The target is a protein from Dikarya that contains an HD/PDEase domain, and the sequence used here may be just one domain of it.

Target sequence: MCPPSRLPNSTSAPLPSSRVYSDNTPQTPISQAAFKHAAALLTPSILNHSMRVYLYAKALAEHTQSVYATDAAKRDLLFTACLFHDIGTTDEYDGSQRFEVEGGDAAVKYLSQFDASAADKHDVWTAIACHTSPQIAERIGELSKLVRLAVVTDFGRKTAAPEVLEPLREALERDFGRAEIERVLGDAVVEQAKRRPGKAPMVSWPGVMYRAHLAEPEWNGVNKMF

The binder is an 85-residue minibinder that meets its site with two helices.

Starting design: MSERERELREWRAWLRARIKHLKKVIADLKQKLKNNDREAKSGEGSPANYAELRQLIKGAIKRRKAKLREAKAELAETERKLRAL

Backbone model:
Amino acid sequence: MCPPSRLPNSTSAPLPSSRVYSDNTPQTPISQAAFKHAAALLTPSILNHSMRVYLYAKALAEHTQSVYATDAAKRDLLFTACLFHDIGTTDEYDGSQRFEVEGGDAAVKYLSQFDASAADKHDVWTAIACHTSPQIAERIGELSKLVRLAVVTDFGRKTAAPEVLEPLREALERDFGRAEIERVLGDAVVEQAKRRPGKAPMVSWPGVMYRAHLAEPEWNGVNKMF
Amino acid sequence: MSERERELREWRAWLRARIKHLKKVIADLKQKLKNNDREAKSGEGSPANYAELRQLIKGAIKRRKAKLREAKAELAETERKLRAL
Repeated sequence: MCPPSRLPNSTSAPLPSSRVYSDNTPQTPISQAAFKHAAALLTPSILNHSMRVYLYAKALAEHTQSVYATDAAKRDLLFTACLFHDIGTTDEYDGSQRFEVEGGDAAVKYLSQFDASAADKHDVWTAIACHTSPQIAERIGELSKLVRLAVVTDFGRKTAAPEVLEPLREALERDFGRAEIERVLGDAVVEQAKRRPGKAPMVSWPGVMYRAHLAEPEWNGVNKMF
Repeated sequence: MSERERELREWRAWLRARIKHLKKVIADLKQKLKNNDREAKSGEGSPANYAELRQLIKGAIKRRKAKLREAKAELAETERKLRAL
């Protein structure tokens, strides 16, 4: 059952635990507006996942002395990439393309409102569009690598620098609850593909997820190809 | 009511629920097939992708239709046994 419209939410009702989000959101116009936009569109499970991904990516960037940690404008790009990376699963961005590309397009449109350079928009697009493509995402650019490694860490897969990221898990999951993210995200991707199978192309994460669903449509747990 | 009659009634109820569930799954798969054919005709996307998905959906329907026929046959047998009591 879809929840009723959250009428007080659109009139600026505060989110539960708003301090947890604000303490962890960069205090710039770009990042503050990105959080507000993502919070209005993402379900709590996916919003929390996106925040954990940002905080994992931030820790990795700090550990490696990345410009995405040391440069304020680059930190805003990292935050935007993380907050938008699953936004293509929302009804607002449910276009004709796989959700990763729709999310990348959404982030580019967003960043254009802040006069971001073509290079910065391309880097954010690339990080989002590729984030479910193993090997490619880790090598196609620094931003893409940070986002990819953070995403796979949040899903419990071992990555480079486990000594940096694994100690963060308990606190991040306490502050930003998981709320069945694997099932919620997997279902969101498959529901789009049921209506628009072109969003599930061959040799893609949405593609393998939809095929897994077709093999066992009665399955109601976490998608077996998640 | 005898234990045998109670067991047959429970089995009948389970089969009726299973048949209802299979019919819903088949209807949902038929809708996915309709969506797939509509997008294939639109000219967007990969014809090979839509063709593969089409075969997967048709196979899933075929397998569920076979299970549905089996469940209906078992229900008819269970109802015959109940009438014989």

The target's site runs from Lys194 to Glu218. At one end, basic Lys194, Arg195 and Arg196 lead into Pro197, Gly198 and a loop bearing Ala200, Pro201 and Met202. A helix presents Tyr210, Arg211, Leu214 and Ala215, and the loop beyond it carries Pro217 and acidic Glu218. All mutations are in the binder, while residues numbered above 190 belong to the target. Every structure and outcome here is computed, and none is measured. Each mutant is compared with the working design, the best so far.

All told, the p.Glu39Asp/p.Leu53Gln variant is predicted to bind the target much more weakly. Glu39, in helix 1, lies against Arg196 and Pro197 and hydrogen-bonds to the Gly198 backbone, while Leu53, in helix 2, rests on Tyr210 and Arg211. The mutant cannot be placed reliably, so we can only infer that shorter reach at 39 or polarity at 53 is costly.

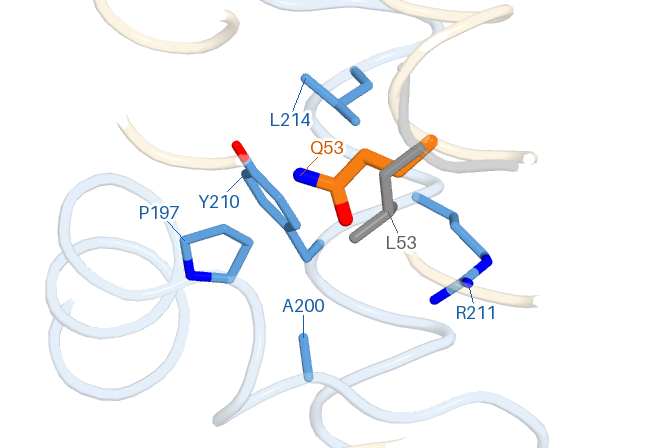
The site of p.Leu53Gln, overlaid on the earlier design's pose, with the old side chain gray, the new one orange, and target Pro197, Tyr210, Arg211 and Leu214 blue. Dashes in these pictures mark polar contacts in a single prediction; the discussion ignores those that don't recur across predictions.

Note on p.Asn35Tyr/p.Glu52Ser: predicted binding drops sharply. Asn35 in helix 1 hydrogen-bonds to the Lys194 backbone, and Glu52 in helix 2 forms a salt bridge with Arg211. Again, no trustworthy pose emerges. Tyrosine may be too bulky for the first role, and serine lacks the charge for the second.

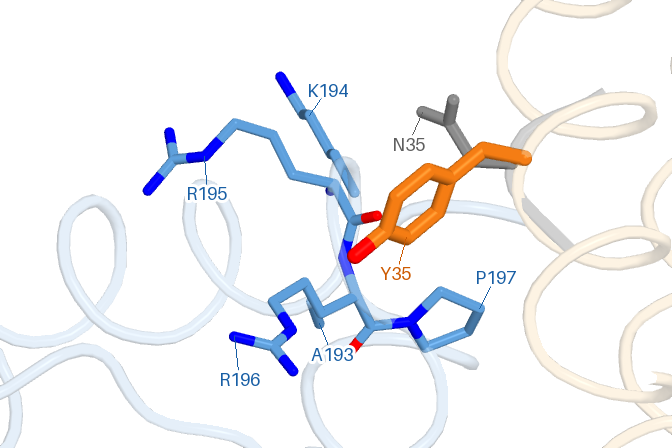
The p.Asn35Tyr mutation, overlaid on the earlier design's pose, with target Lys194, Arg195 and Pro197.

Introduce p.Lys32Ser/p.Ala48Phe and what you get is an improvement in predicted binding. Lys32 in helix 1 hydrogen-bonds to His213 but puts a positive charge beside Lys194; the small, neutral serine only grazes Lys194 and Tyr210. In helix 2, Phe48 settles against Met202, which alanine hardly reaches. Binder Arg18 and His21 also gain polar bonds to Glu218. Less repulsion and more nonpolar contact could both contribute, and this mutant becomes the working design.

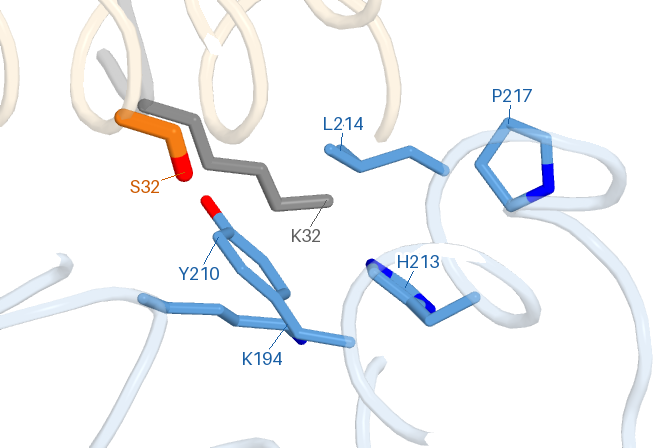
The p.Lys32Ser mutation with target Lys194, Tyr210 and His213.

Due to p.Asn49Ile/p.Tyr50Trp, the modelled interaction is severely undermined. In helix 2, Asn49 hydrogen-bonds to Arg211 and the backbone of Ala200 and Met202, and Tyr50 covers Pro197 and Gly198. The mutant's pose is too uncertain to read, but an isoleucine side chain cannot make hydrogen bonds, and tryptophan may crowd the surface.

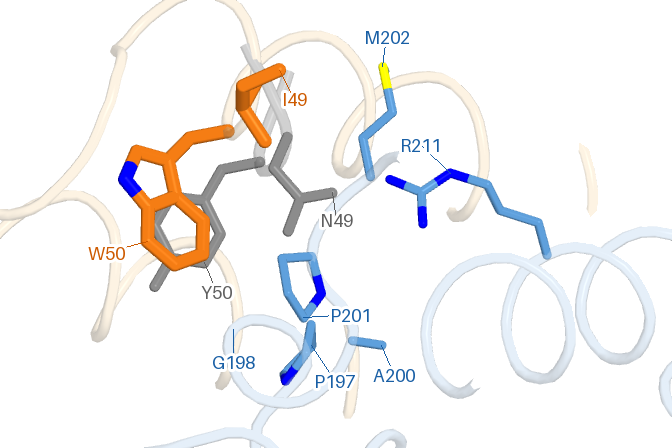
The p.Asn49Ile/p.Tyr50Trp mutations with target Pro197, Gly198, Ala200, Met202 and Arg211.

Assuming the binder acquires p.Val25Tyr/p.Phe48Met, the complex is expected to be less stable. Position 25 in helix 1 trades contact with Pro217 for Glu218, and binder Arg18 and His21 lose their bonds to that glutamate, perhaps displaced by the ring. Met48 still meets Met202, though a flexible chain may cover it less well than phenylalanine.

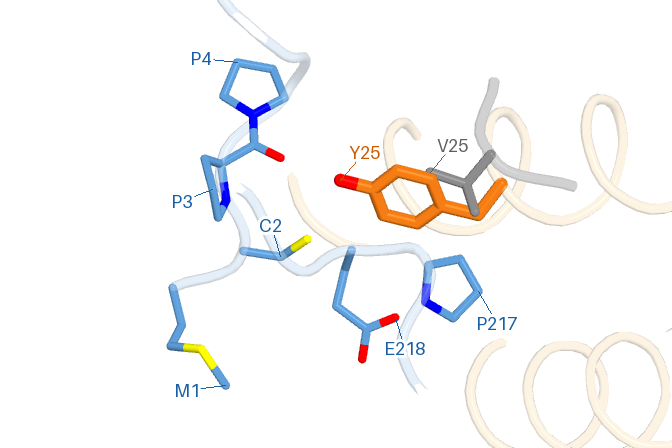
The p.Val25Tyr mutation with target Pro217 and Glu218.

All told, the p.Leu29Pro/p.Glu52Gln variant binds far more weakly in the prediction. Pro29 loses leucine's contact with Pro217 and, lacking a backbone NH, may distort helix 1. Gln52 stays against Met202 but turns the Arg211 salt bridge into a neutral hydrogen bond, probably a poorer match for the target's charge.

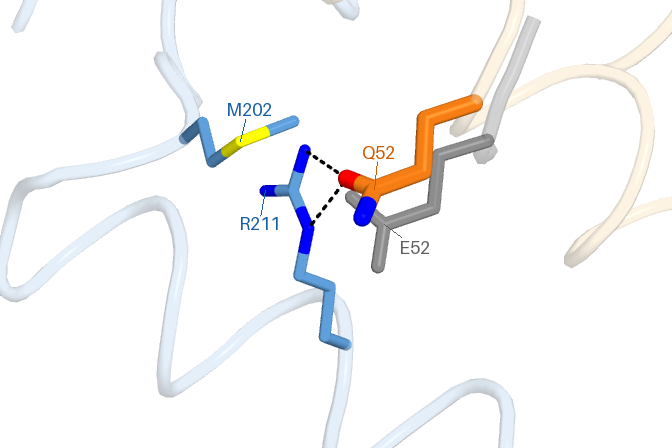
The p.Glu52Gln mutation with target Met202 and Arg211.

Note on p.Lys24Arg/p.Tyr50Lys: computed binding goes down steeply. Neither residue at position 24 in helix 1 holds a lasting contact, which casts suspicion on position 50. There, lysine only brushes Pro197 and Gly198, a patch that seems better suited to tyrosine's flat ring than to a thin, charged chain.

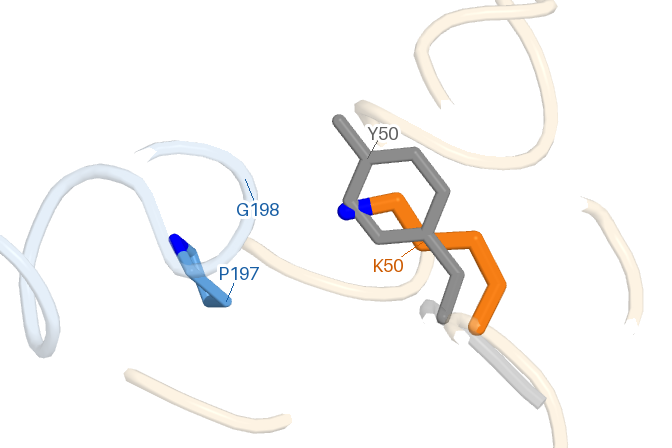
The p.Tyr50Lys mutation with target Pro197 and Gly198.

Introduce p.Arg18His/p.Leu56Glu and you get a large decline in predicted binding. His18, in helix 1, gives up arginine's salt bridge with Glu218. Glu56, in helix 2, gains one with Arg211 but loses leucine's contact with Leu214. A new ion pair need not make up for a lost one and lost nonpolar packing.

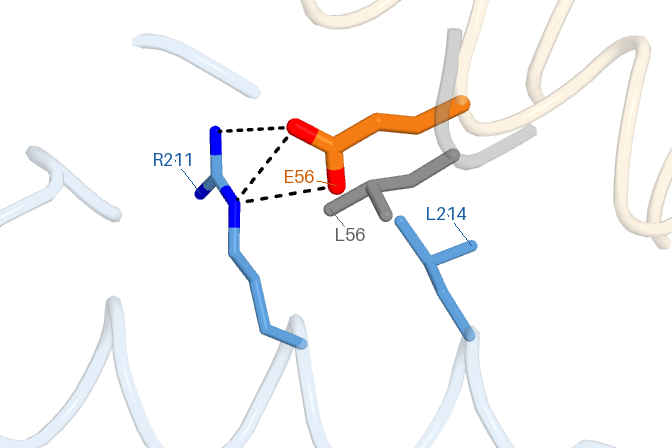
The p.Leu56Glu mutation with target Arg211 and Leu214.

Due to p.Leu29Ala/p.Glu39Asp, the predicted interaction is greatly weakened. Both side chains get shorter: Ala29 no longer holds Pro217, and Asp39 skims Arg196 and Pro197 without bonding to Gly198. Aspartate keeps the charge, so reach appears to matter, although the two losses cannot be separated.

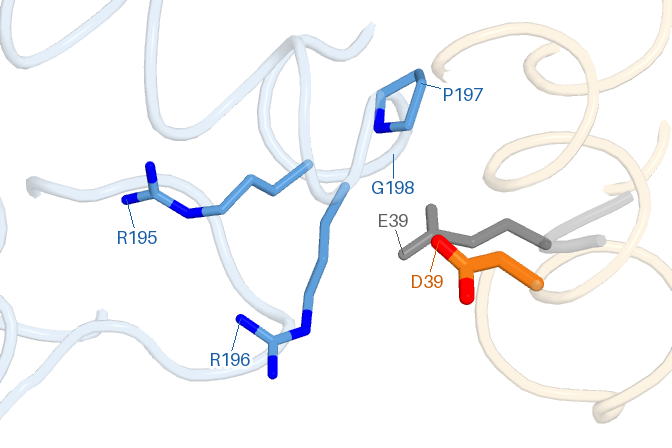
The p.Glu39Asp mutation with target Arg196, Pro197 and Gly198.

Should the binder acquire p.Leu22Arg/p.Asn35Ser, the modelled complex becomes less stable. Arg22 in helix 1 turns a faint contact with Glu218 into a salt bridge, but binder His21 loses its hydrogen bond there. Ser35 bonds to the backbone of Arg195 instead of Lys194. These look more like exchanges than additions, and binder Asn49 also loses its bond to Ala200.

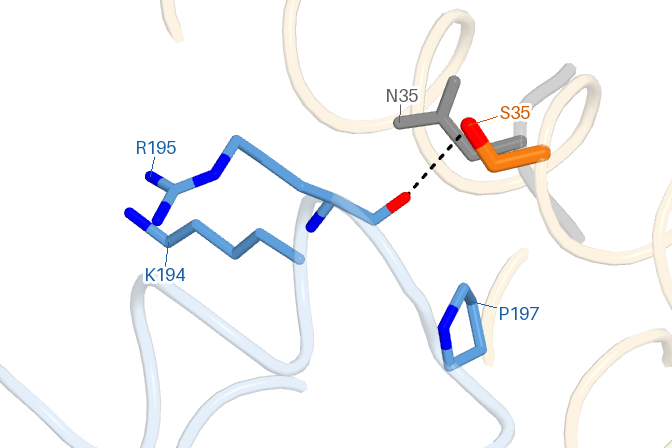
The p.Asn35Ser mutation with target Lys194, Arg195 and Pro197.

All told, the p.Val25Thr/p.Leu53Met variant is expected to bind much more weakly. Thr25 keeps valine's contact with Pro217. Leu53 in the working design spans Pro197, Tyr210 and Arg211, whereas methionine retains only Tyr210, suggesting that being hydrophobic is not enough here.

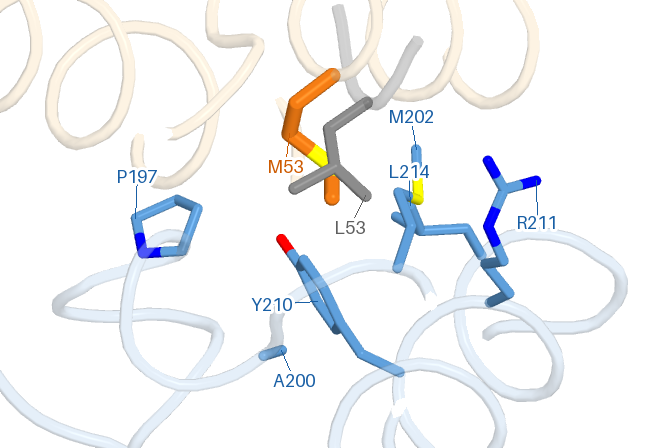
The p.Leu53Met mutation with target Pro197, Tyr210 and Arg211.

Note on p.Glu44His/p.Leu53Phe: predicted binding falls a long way. Position 44, in the binder's loop, has no stable contact before or after. Phe53 reaches Pro197, Ala200, Tyr210 and Leu214 but leaves Arg211, and binder Arg18, His21 and Asn49 each lose a polar bond. The larger ring may shift the binder's seating.

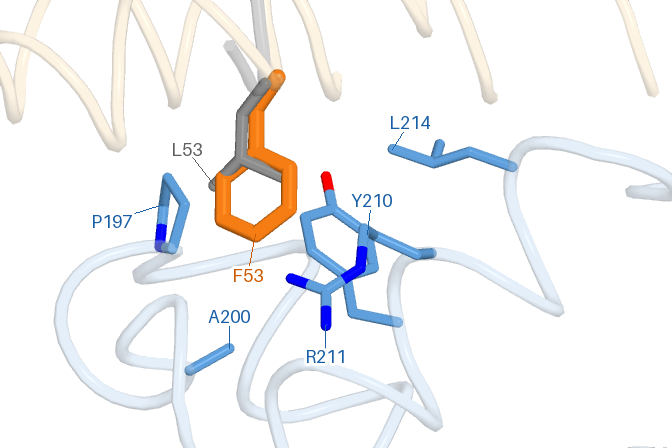
The p.Leu53Phe mutation with target Pro197, Ala200, Tyr210, Arg211 and Leu214.

Introduce p.Glu44Tyr/p.Arg64Glu and the result is an improvement in computed binding. Tyr44 makes no lasting contact. Glu64 in helix 2 stays against Pro217 but replaces a salt bridge to Glu218 with a nearby like charge, ordinarily a penalty. Meanwhile, binder Lys67 pairs with Glu218 and binder Leu22 closes against it. That may compensate, but the contacts do not fully explain the gain. Both mutations join the working design.

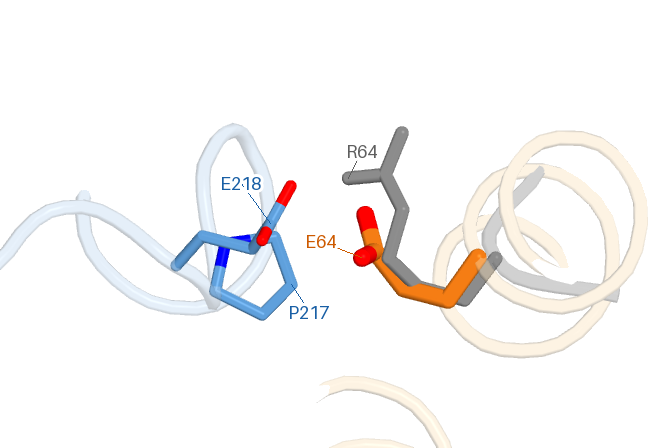
The p.Arg64Glu mutation with target Pro217 and Glu218.

Due to p.Asn35Asp/p.Arg63Tyr, the modelled interaction is badly undermined. Asp35 still touches Arg195 but loses the Lys194 backbone bond, plausibly because it lacks asparagine's donor group. Arg63 in helix 2 hydrogen-bonds to the backbone of Leu214 and Ala215, whereas tyrosine finds no regular partner.

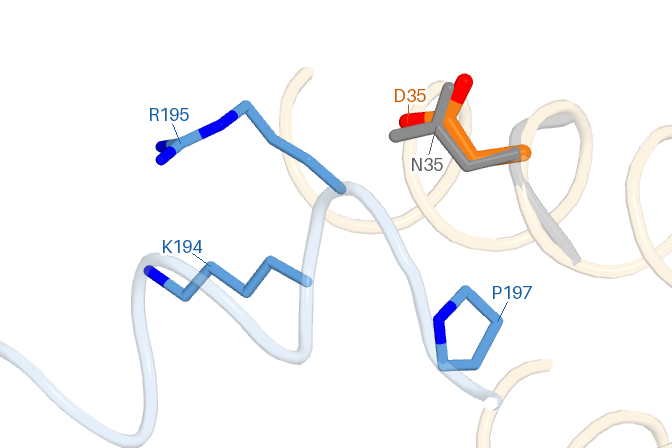
The p.Asn35Asp mutation with target Lys194, Arg195 and Pro197.

Assuming the binder acquires p.Leu22Asn/p.Leu56Val, the complex is predicted to be far less stable. Asn22 hydrogen-bonds to Glu218, but binder Arg18 and His21 lose their bonds to it. The shorter Val56 keeps Leu214 and loses Arg211, the reverse of glutamate, so leucine's value may lie in covering both.

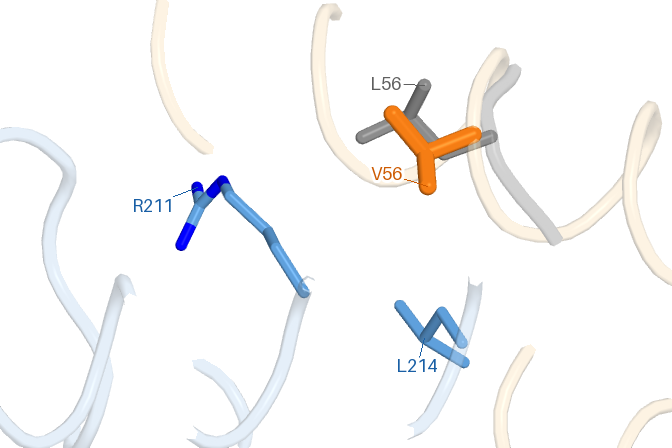
The p.Leu56Val mutation with target Arg211 and Leu214.

All told, the p.Leu22Tyr/p.Lys67Met variant is computed to bind more weakly. Tyr22 and Met67 both make only glancing contact with Glu218. Leucine's packing and the helix 2 lysine's salt bridge are gone, and either loss could account for the decline.

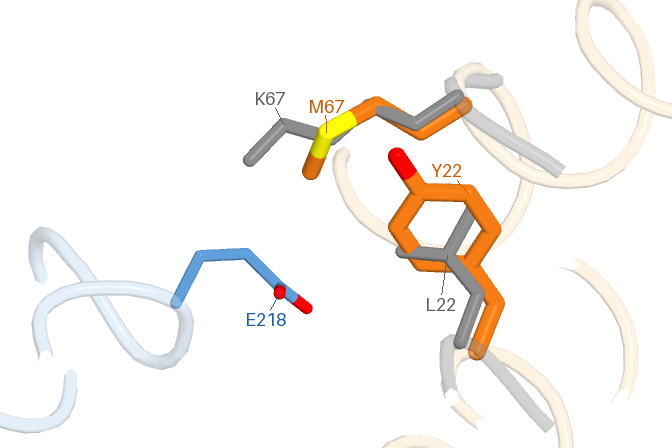
The p.Leu22Tyr/p.Lys67Met mutations with target Glu218.

The best design overall carries p.Lys32Ser/p.Glu44Tyr/p.Ala48Phe/p.Arg64Glu. It is predicted to bind far better than the starting design, with a confidently modelled interface.

Final design: MSERERELREWRAWLRARIKHLKKVIADLKQSLKNNDREAKSGYGSPFNYAELRQLIKGAIKREKAKLREAKAELAETERKLRAL

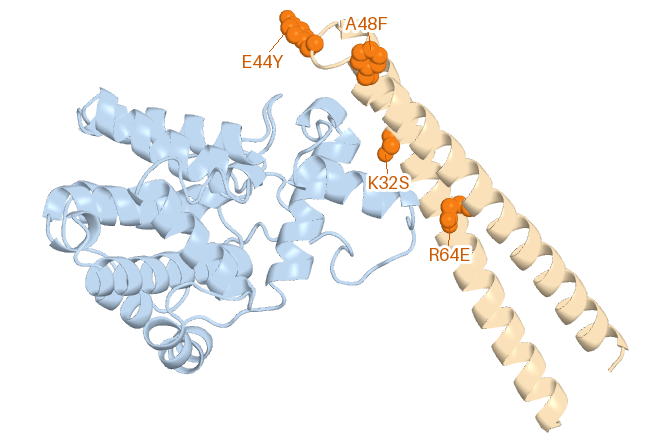
The final complex, with the target pale blue, the binder pale orange, and side chains that differ from the start as orange spheres.

What does this target want? Because the mutations come in pairs, each positional preference is an inference. The predictions favor leucine at binder positions 53 and 56 against the helix bearing Tyr210, Arg211 and Leu214, leucine at 29 on Pro217, tyrosine at 50 over Pro197 and Gly198, and phenylalanine at 48 beside Met202. They favor side chains with the reach and hydrogen-bonding groups to meet the target's backbone, namely binder Asn35, Glu39, Asn49 and Arg63. Target Arg211 is best served by glutamate at 52, and Glu218 by binder Arg18, His21 and Lys67, with Leu22 alongside. The retained Tyr44 and Glu64 have no clear contact-based rationale.

The predictions argue against a positive charge at 32 beside Lys194, proline within helix 1, shortening side chains that just reach the target, and resizing the central leucines. A new salt bridge or broader contact is no predicted bargain when established bonds disappear with it.